# Designing a minibinder for a type I restriction modification specificity protein

The target is a type I restriction modification DNA specificity domain-containing protein from Gammaproteobacteria.

Target sequence: MPPISDEEKPFEIPANWEWVRFGTITTSRLGKMLDKAKNKGTPKKYIRNVNVQWDNISIDDVNEMKFEDNELSEFILRNGDLLICEGGEPGRCAIWNKPGEFYFQKALHRVRTFCNIPERILAIHLKNDSLNGRLANLFTGVTIKHLPGDKLQQYVIPLMPLNEQTNIIEKLNFLLDICDSLSKEIKSSQQTQLHLADALTDAAIN

Starting minibinder: MARPLTASQQERLEKIVASLRSAIFFIDWPDFKKALKKLLKGYKSATSDAEIDRFLDSLEDLFAEFARPPPPRR

Predicted complex (target, then binder):
């Protein structure tokens, strides 16, 4: 992959951070192509774009397609896998954490990191760059936008030390919990009171 | 307990949170948490759309204060 140019670095970062290409810290692949005429093997559940929302995966409506036995290890989803939409809303992503045996369709990238980097850090960067418009620079296509694997590999992100990564994840979880509590009608006082009480307690103590 | 948000208020909240999420790497977290505590106490008793809208106004201002972008490259 080419060296990262100064034009690819949109802001200053602390000296102990590093600009990296996504492909240098990850492995990724697309899922299996659905082809009812050509697919062989045993029907298996698979995840597609509509199942993957920002920071959430729904398995309420999953489809099946045939997988041969020698394909199963290639396409299996494992706890912690980052799933990134290749089409539809390219870059939309979430972490896989559902129980059971699931596979994934060609419309999704499955991404795993090296060296203890939490996949969640990558998901944070993808969401941020979707919101600020920088992610769109990687898309291809005129009418229907795609995020191809080679563009994903070239995606430039700032990477902080591991302890700072953990702190950022905790801060984001706190914000998302507050947002979730504020936006939903409270049906179960136990769960909702715990989240809101935690937010008020954190504010009072720290 | 505060009222559930309307669809319009929920969309507004999501946009406010999104603005802070983009700056999550650079927030002065201790000062942010102190200011947020004050706002959450006020929301706890909000019962009308007007009270919720004023809370969202204040939340938007708070998040905008802390969501400053990182300095541009020189």
């Amino acid at each position: 992959m080419p060296p990262i140019s100064d034009e690819e670095k949109p802001f200053e970062i602390p000296a102990n951070w590093e600009w990296v290409r996504f492909g240098t810290i990850t492995t990724s692949r697309l899922g299996k192509m659905l082809d009812k005429a050509k697919n062989k093997g045993t029907p298996k559940k698979y995840i597609r774009n509509v199942n993957v929302q920002w920071d959430n995966i729904s398995i309420d409506d999953v489809n099946e397609m045939k997988f041969e036995d020698n394909e199963l290890s290639e396409f299996i989803l494992r706890n912690g896998d980052l799933l990134i939409c290749e089409g539809g809303e390219p870059g939309r992503c979430a972490i896989w954490n559902k129980p059971g045996e699931f596979y994934f369709q060609k419309a999704l990238h499955r991404v795993r990191t090296f060296c203890n980097i939490p996949e969640r850090i990558l998901a944070i960067h993808l969401k941020n760059d979707s919101l600020n418009g920088r992610l769109a620079n990687l898309f291809t296509g005129v009418t229907i936008k795609h995020l191809p694997g080679d563009k994903l590999q070239q995606y430039v992100i700032p990477l902080m030390p591991l302890n700072e990564q953990t702190n950022i994840i905790e801060k984001l979880n706190f914000l998302l919990d507050i947002c979730d509590s504020l936006s939903k009608e409270i049906k179960s006082s136990q769960q909702t009171q715990l989240h809101l009480a935690d937010a008020l307690t954190d504010a009072a103590i720290n | 307990m505060a009222r559930p948000l309307t669809a319009s208020q929920q969309e507004r909240l999501e946009k406010i949170v999104a603005s802070l999420r983009s700056a999550i790497f650079f927030i002065d977290w201790p000062d942010f948490k102190k200011a947020l505590k004050k706002l959450l106490k006020g929301y706890k008793s909000a019962t009308s759309d007007a009270e919720i809208d004023r809370f969202l106004d204040s939340l938007e201002d708070l998040f905008a204060e802390f969501a400053r972008p990182p300095p541009p490259r020189r």

Every structure and binding change here is predicted by computer, not measured.

## Helix 1, helix 3 and the tail

Round 1. Does Ala18Asp + Phe66Tyr, in helices 1 and 3 of the binder, leave predicted binding better or worse than the starting design?

Result: Better. Asp18 rests on target Leu131 as the alanine does, and neither residue at 66 makes a lasting contact. Binder Lys33 gains a hydrogen bond to the backbone of target Ala203. Neither substitution can be credited alone, and both enter the parent, the best design so far.

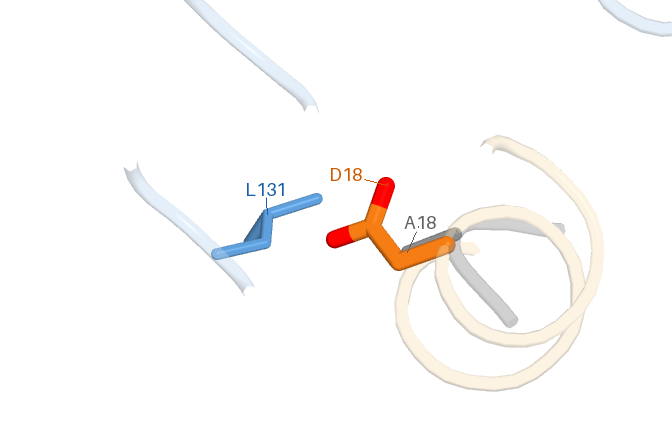
Ala18Asp beside target Leu131, with the old side chain gray, the new one orange and target residues blue. Only one of the repeated predictions is pictured each time, with dashes for its possible hydrogen bonds; only those that persist from model to model count as bonds in the text.

Round 2. What happens to predicted binding with Phe55Met + Pro70Thr, in helix 3 and the tail?

Result: It decreases. In the parent, Phe55 lies against target Leu182 and Pro70 against target Phe11. Neither replacement holds its contact, and the binder shifts position. Losing nonpolar contact at two separate sites is a plausible cause, so the parent stays.

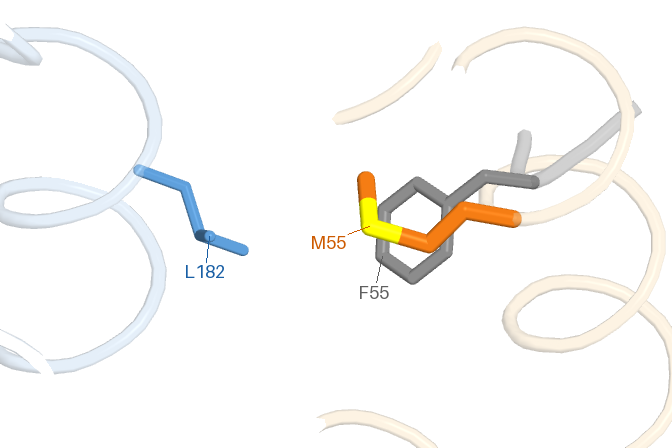
Phe55Met with target Leu182.

Round 3. Does Arg21Phe, in helix 1, help or harm predicted binding?

Result: It helps. Arg21 touches target Leu172 but brings its positive charge close to target Lys127. Phe21 fits among target Ile124, Lys127, Asn128, Leu172 and Leu176, and binder Asp18 now forms a salt bridge with Lys127. The ring probably both removes a repulsion and covers a largely hydrophobic patch. Phe21 joins the parent.

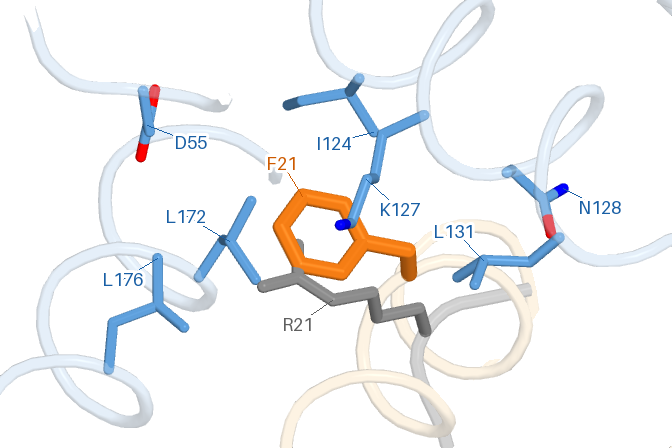
Arg21Phe among target Ile124, Lys127, Asn128, Leu172 and Leu176.

Round 4. Is Phe25Gln, one helical turn along, predicted to bind better or worse than the parent?

Result: Far worse. Phe25 nestles among target Ile124, His125, Met160 and Ile168, whereas Gln25 reaches only Trp17 and Ile168. A flexible, polar amide seems a poor match for this mostly nonpolar pocket. The parent keeps its phenylalanine.

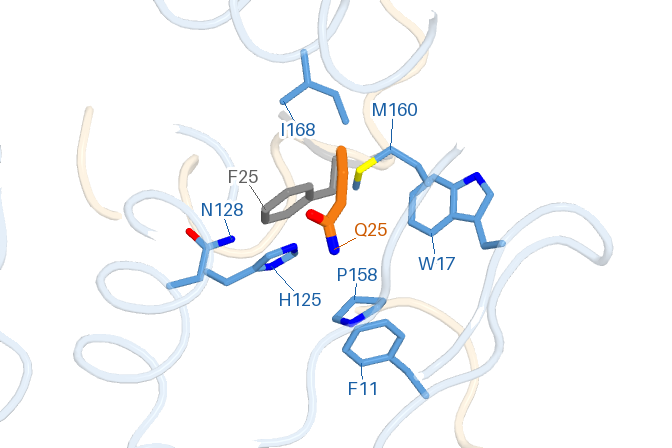
Phe25Gln with target Trp17, His125, Met160 and Ile168.

Round 5. How does predicted binding respond to Leu13Met, earlier in helix 1?

Result: It stays put. Leu13 touches target Cys179, Leu182 and Ser183, and Met13 retains the first two. Binder Gln10 also loses its hydrogen bond to Ser183. Similar hydrophobic bulk appears to be enough here, but with no gain, Leu13 stays.

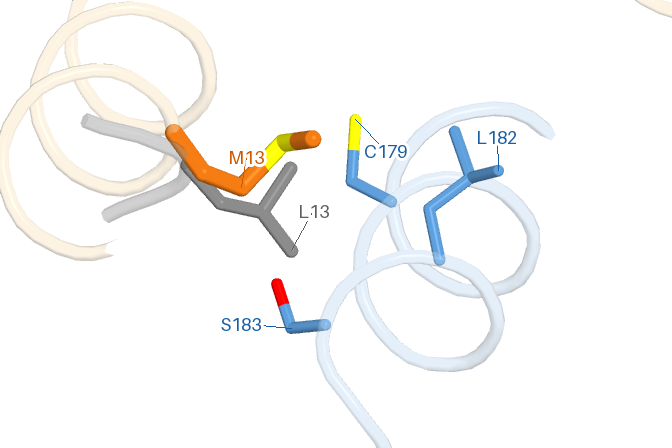
Leu13Met against target Cys179, Leu182 and Ser183.

## Helix 2

Round 6. Is Lys41Val expected to help or harm binding?

Result: Neither, really. Neither the lysine nor the valine keeps hold of the target, which may be why removing a charge matters so little. Binder Phe25 picks up target Trp17, without evident benefit. The parent is unchanged.

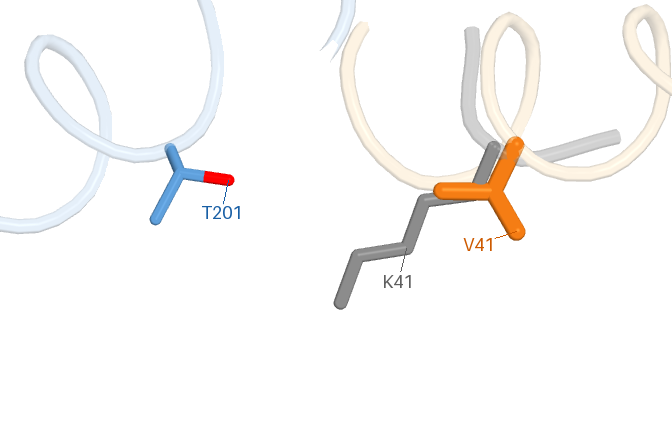
Lys41Val near target Thr201.

Round 7. Does Trp29Leu leave modelled binding better or worse?

Result: Far worse. Trp29 spreads across target Lys171, Phe174 and Leu175, while Leu29 lets go of Leu175. Binder Ile24 loses target Ile168, and binder Leu40 loses target Ile178. New backbone hydrogen bonds to Lys171 do not compensate, suggesting that this surface needs the breadth of the indole ring. Trp29 remains.

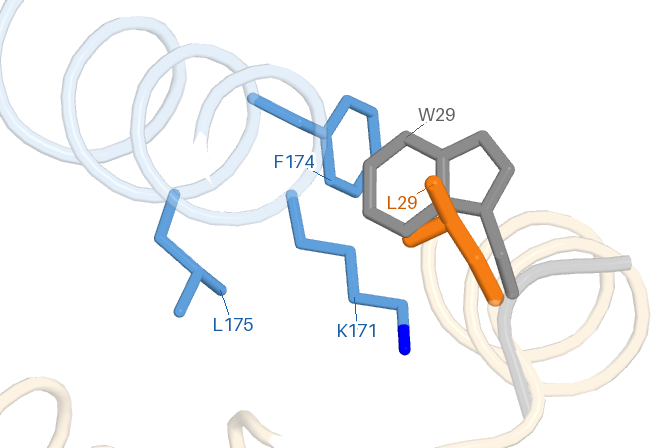
Trp29Leu against target Lys171, Phe174 and Leu175.

Round 8. What does Phe32His do to predicted binding?

Result: It stays about level. Phe32 touches target Leu175, and His32 has no persistent partner. The binder shifts, its tail giving up contacts with target Lys9 and Phe11 while its Leu20 gains target Leu172 and its Phe25 gains target Trp17. These changes may offset one another. The parent retains Phe32.

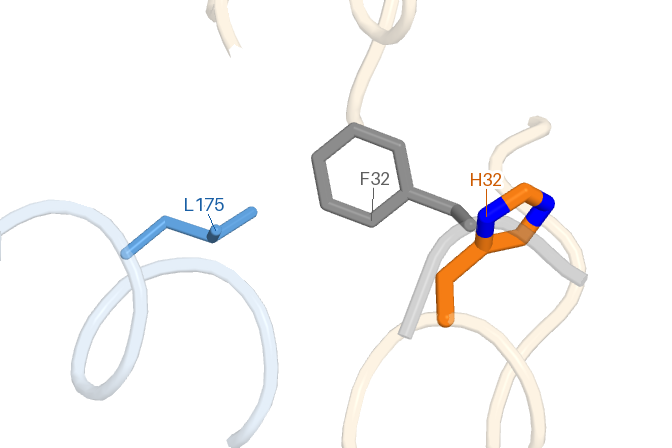
Phe32His with target Leu175.

## The shared face of helices 1 and 2

Round 9. Does Phe21His + Lys44Pro help or harm binding in the prediction?

Result: It harms it greatly. The parent sets Phe21 in the patch around target Ile124, Leu172 and Leu176, and Lys44 against target Leu194 and Ala197. The variant cannot be placed reliably, so its contacts are unknown. Histidine may be too polar for that patch, proline may disrupt helix 2, or both. Neither is kept.

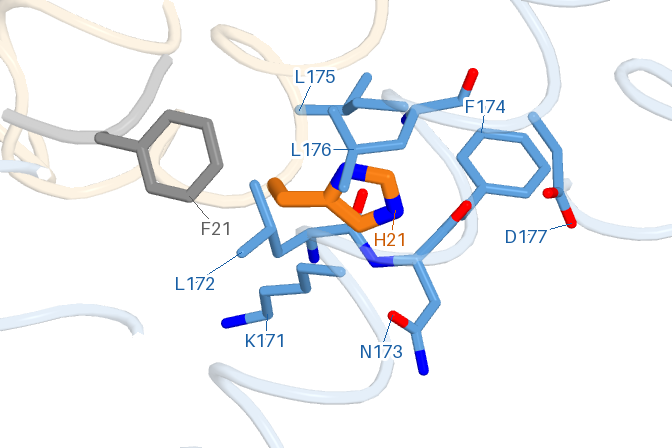
Phe21His, with the variant laid onto the parent's pose, near target Leu172, Leu175 and Leu176.

Round 10. With Leu20Phe + Arg74His, in helix 1 and at the tail's tip, is predicted binding better or worse?

Result: Far worse. Phe20 meets target Leu175 just as Leu20 does, and His74 gives up only a glancing touch on target Glu12. Elsewhere, binder Phe21 loses target Asn128 and binder Tyr43 loses target Leu182. The larger ring may unsettle the fit, though its effect is not isolated. The parent stands.

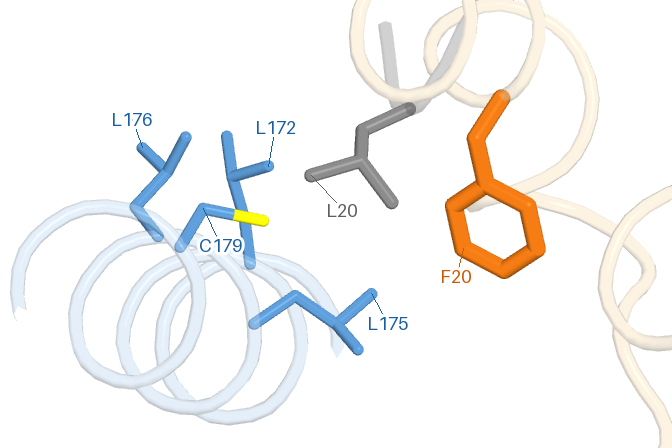
Leu20Phe with target Leu172, Leu175, Leu176 and Cys179.

Round 11. Suppose helix 2 takes Leu40Phe: what happens to computed binding?

Result: It decreases. Both side chains lie on target Ile178 and Leu200, so the extra bulk finds no new partner. Binder Gln10 loses its hydrogen bond to target Ser183, but that also happens without penalty in round 5. The contacts leave this drop unexplained, and Leu40 stays.

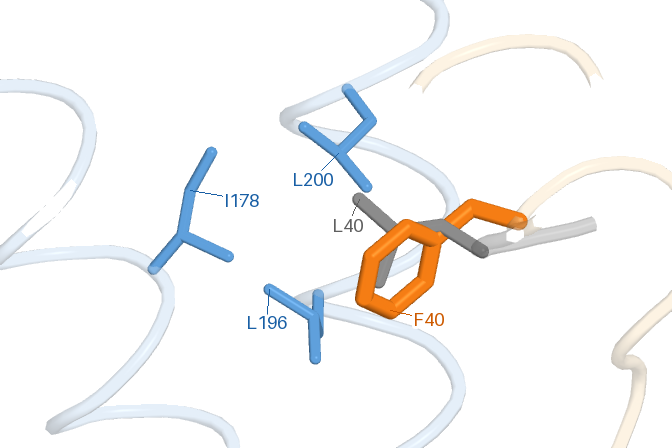
Leu40Phe against target Ile178 and Leu200.

Round 12. Is Val17Leu + Phe32Met, one substitution in each helix, predicted to help or harm?

Result: It harms, by a wide margin. Position 17 still touches target Cys179 and position 32 still touches target Leu175, but binder Leu13 loses Cys179 and Ser183. Since position 32 tolerates histidine, one suspicion is that the larger Leu17 crowds helix 1, although methionine could contribute. Both are discarded.

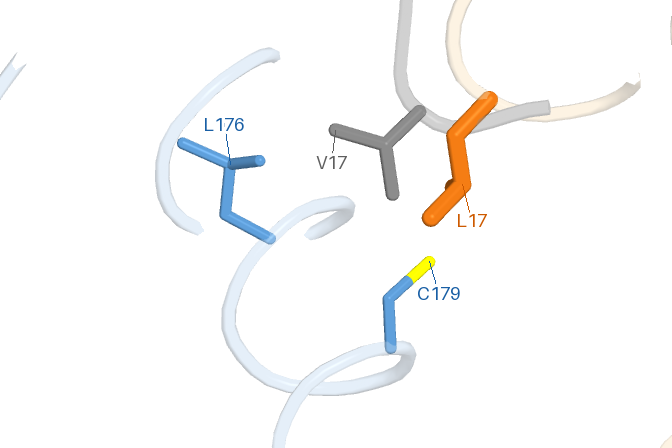
Val17Leu with target Leu176 and Cys179.

Round 13. Does Leu20Ile + Phe25Pro, both in helix 1, make for better or worse predicted binding?

Result: Far worse. Ile20 only grazes target Leu175, on which Leu20 rests. Pro25 abandons target Ile124, His125 and Met160 and just brushes Trp17 and Ile168, while binder Ile24 loses target Ile168 and Lys171. An emptied pocket and a proline-strained helix are likely causes, though Ile20 may share the blame. The parent carries on unchanged.

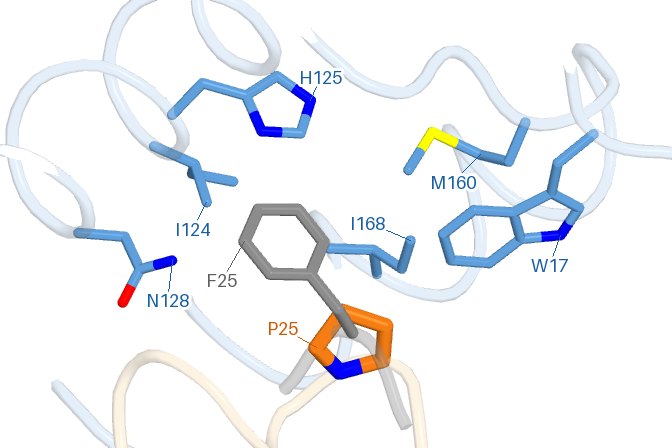
Phe25Pro with target Trp17, Ile124, His125, Met160 and Ile168.

Round 14. Where does predicted binding go with Asp18Ser + Phe26Val, again in helix 1?

Result: It falls sharply. Ser18 trades the salt bridge with target Lys127 and the contact with Leu131 for hydrogen bonds to Asn128 and Asn132. Val26 misses target Phe11 and Trp17, both of which Phe26 touches, and the binder moves. The new hydrogen bonds apparently cannot make up for the combined loss of charge pairing and aromatic contact. Neither substitution is retained.

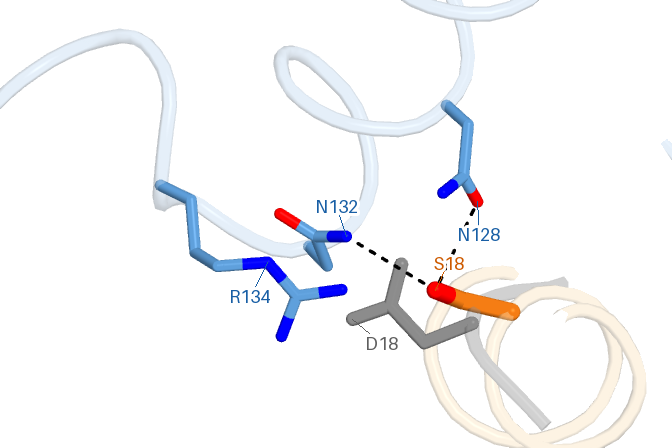
Asp18Ser, with the parent laid onto the new pose, near target Asn128, Asn132 and Arg134.

Round 15. Does Ser22Tyr + Phe25Leu, in the same helix, help or harm modelled binding?

Result: It harms it badly. Ser22 only skims target Asn128, whereas Tyr22 makes a backbone hydrogen bond to it and leans on Asn132. Leu25 keeps target His125 and Ile168 but loses Ile124 and Met160. Like glutamine and proline, leucine seems to underfill the pocket, though the tyrosine may also cost something. The parent stays.

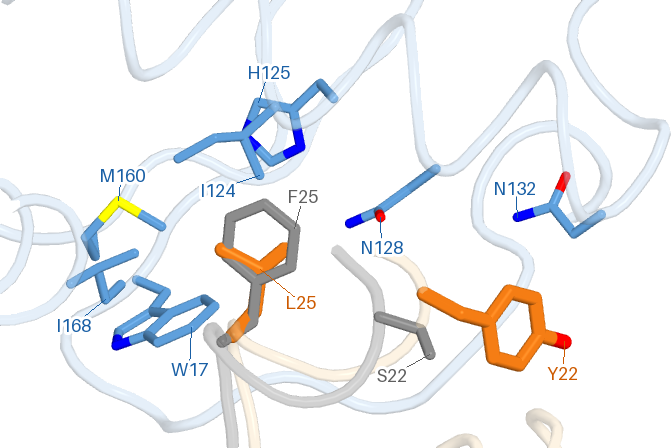
Ser22Tyr + Phe25Leu with target Ile124, His125, Asn128, Asn132, Met160 and Ile168.

## Contacts from helix 3, helix 1 and the tail

Round 16. Is binding expected to be better or worse with Leu59Phe in helix 3?

Result: Better. Leu59 scarcely reaches target Leu182, while Phe59 settles against target Cys179. Binder Leu20 also gains target Leu172, though binder Phe21 loses target Asn128. The ring probably fills spare room beside Cys179, bringing more of helix 3 into the hydrophobic interface. Phe59 enters the parent.

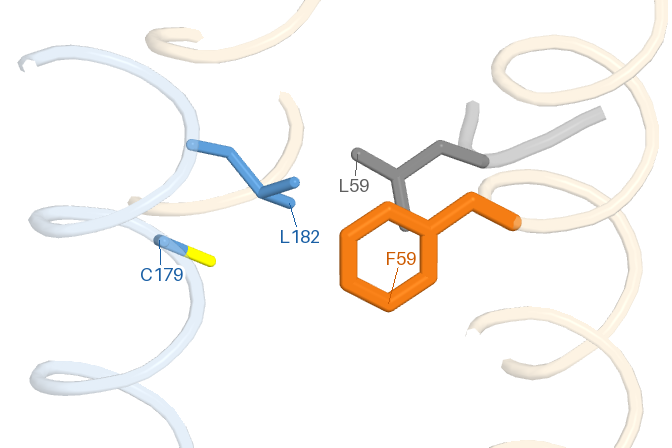
Leu59Phe with target Cys179 and Leu182.

Round 17. What happens to predicted binding when helix 1 takes Ile24His?

Result: It drops steeply. Ile24 sits among target Ile168, Lys171 and Leu172, but with His24 no dependable binding arrangement emerges. Judging from the parent, a flat, polar ring is ill suited to a site that holds a branched hydrocarbon. Ile24 is kept.

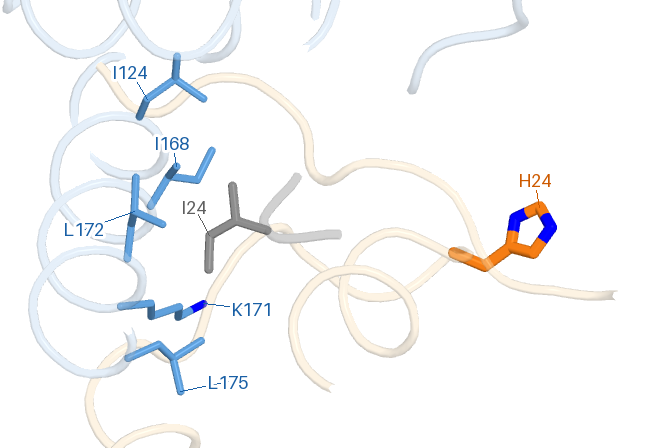
Ile24His, with the variant laid onto the parent's pose, among target Ile168, Lys171 and Leu172.

Round 18. Does Ser22Gly + Pro71Ala, in helix 1 and the tail, help or harm predicted binding?

Result: It helps. Gly22 forms a backbone hydrogen bond to target Asn128, which Ser22 hardly touches. Ala71 preserves the proline's backbone-to-backbone hydrogen bond with target Glu12. Binder Phe21 regains Asn128 and binder Phe25 gains target Trp17. Glycine may let helix 1 sit closer, but the credit belongs to the pair, and both are kept.

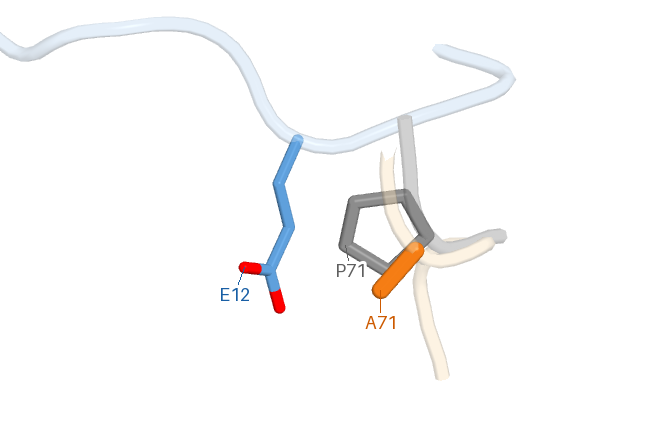
Pro71Ala beside target Glu12.

## The whole interface

The best design overall carries Ala18Asp + Arg21Phe + Ser22Gly + Leu59Phe + Phe66Tyr + Pro71Ala. It is predicted to bind far better than the starting design, with a confidently modelled interface.

Final minibinder: MARPLTASQQERLEKIVDSLFGAIFFIDWPDFKKALKKLLKGYKSATSDAEIDRFLDSFEDLFAEYARPPAPRR

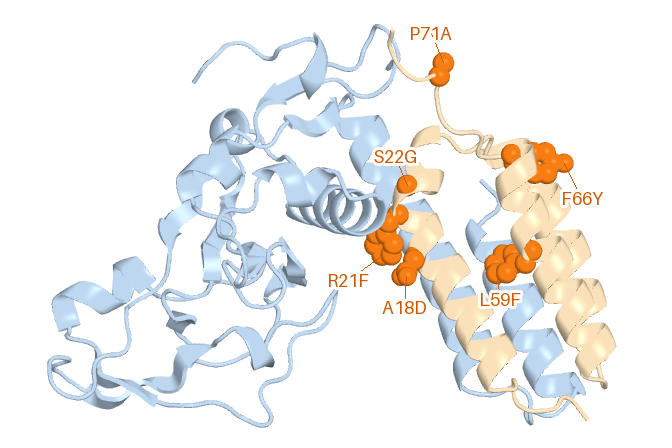
The final complex, with the target pale blue, the binder pale orange and side chains that differ from the start as orange spheres.

What does this target want from a binder? The predictions favor a closely fitted hydrophobic face, centered on helix 1. Binder Phe21 covers target Ile124, Leu172 and Leu176, and Phe25 fills the pocket around target His125, Met160 and Ile168. Between them, position 24 prefers isoleucine to histidine. Helix 2 needs the broad ring of Trp29 over target Lys171, Phe174 and Leu175, and helix 3 benefits from Phe59 on target Cys179.

Evidence from paired substitutions is less direct. It favors binder Asp18 opposite target Lys127, Gly22 beside target Asn128, Phe26 on target Phe11 and Trp17, and Phe55 on target Leu182. Binder positions 13, 32 and 41 each tolerate a change.

The predictions argue against a positive charge beside target Lys127, against smaller or more polar replacements for binder Phe25 and Trp29, and, more tentatively, against prolines in the binding helices. They also discourage extra bulk at binder position 40, and possibly 17 and 20, where larger side chains reach no new partner.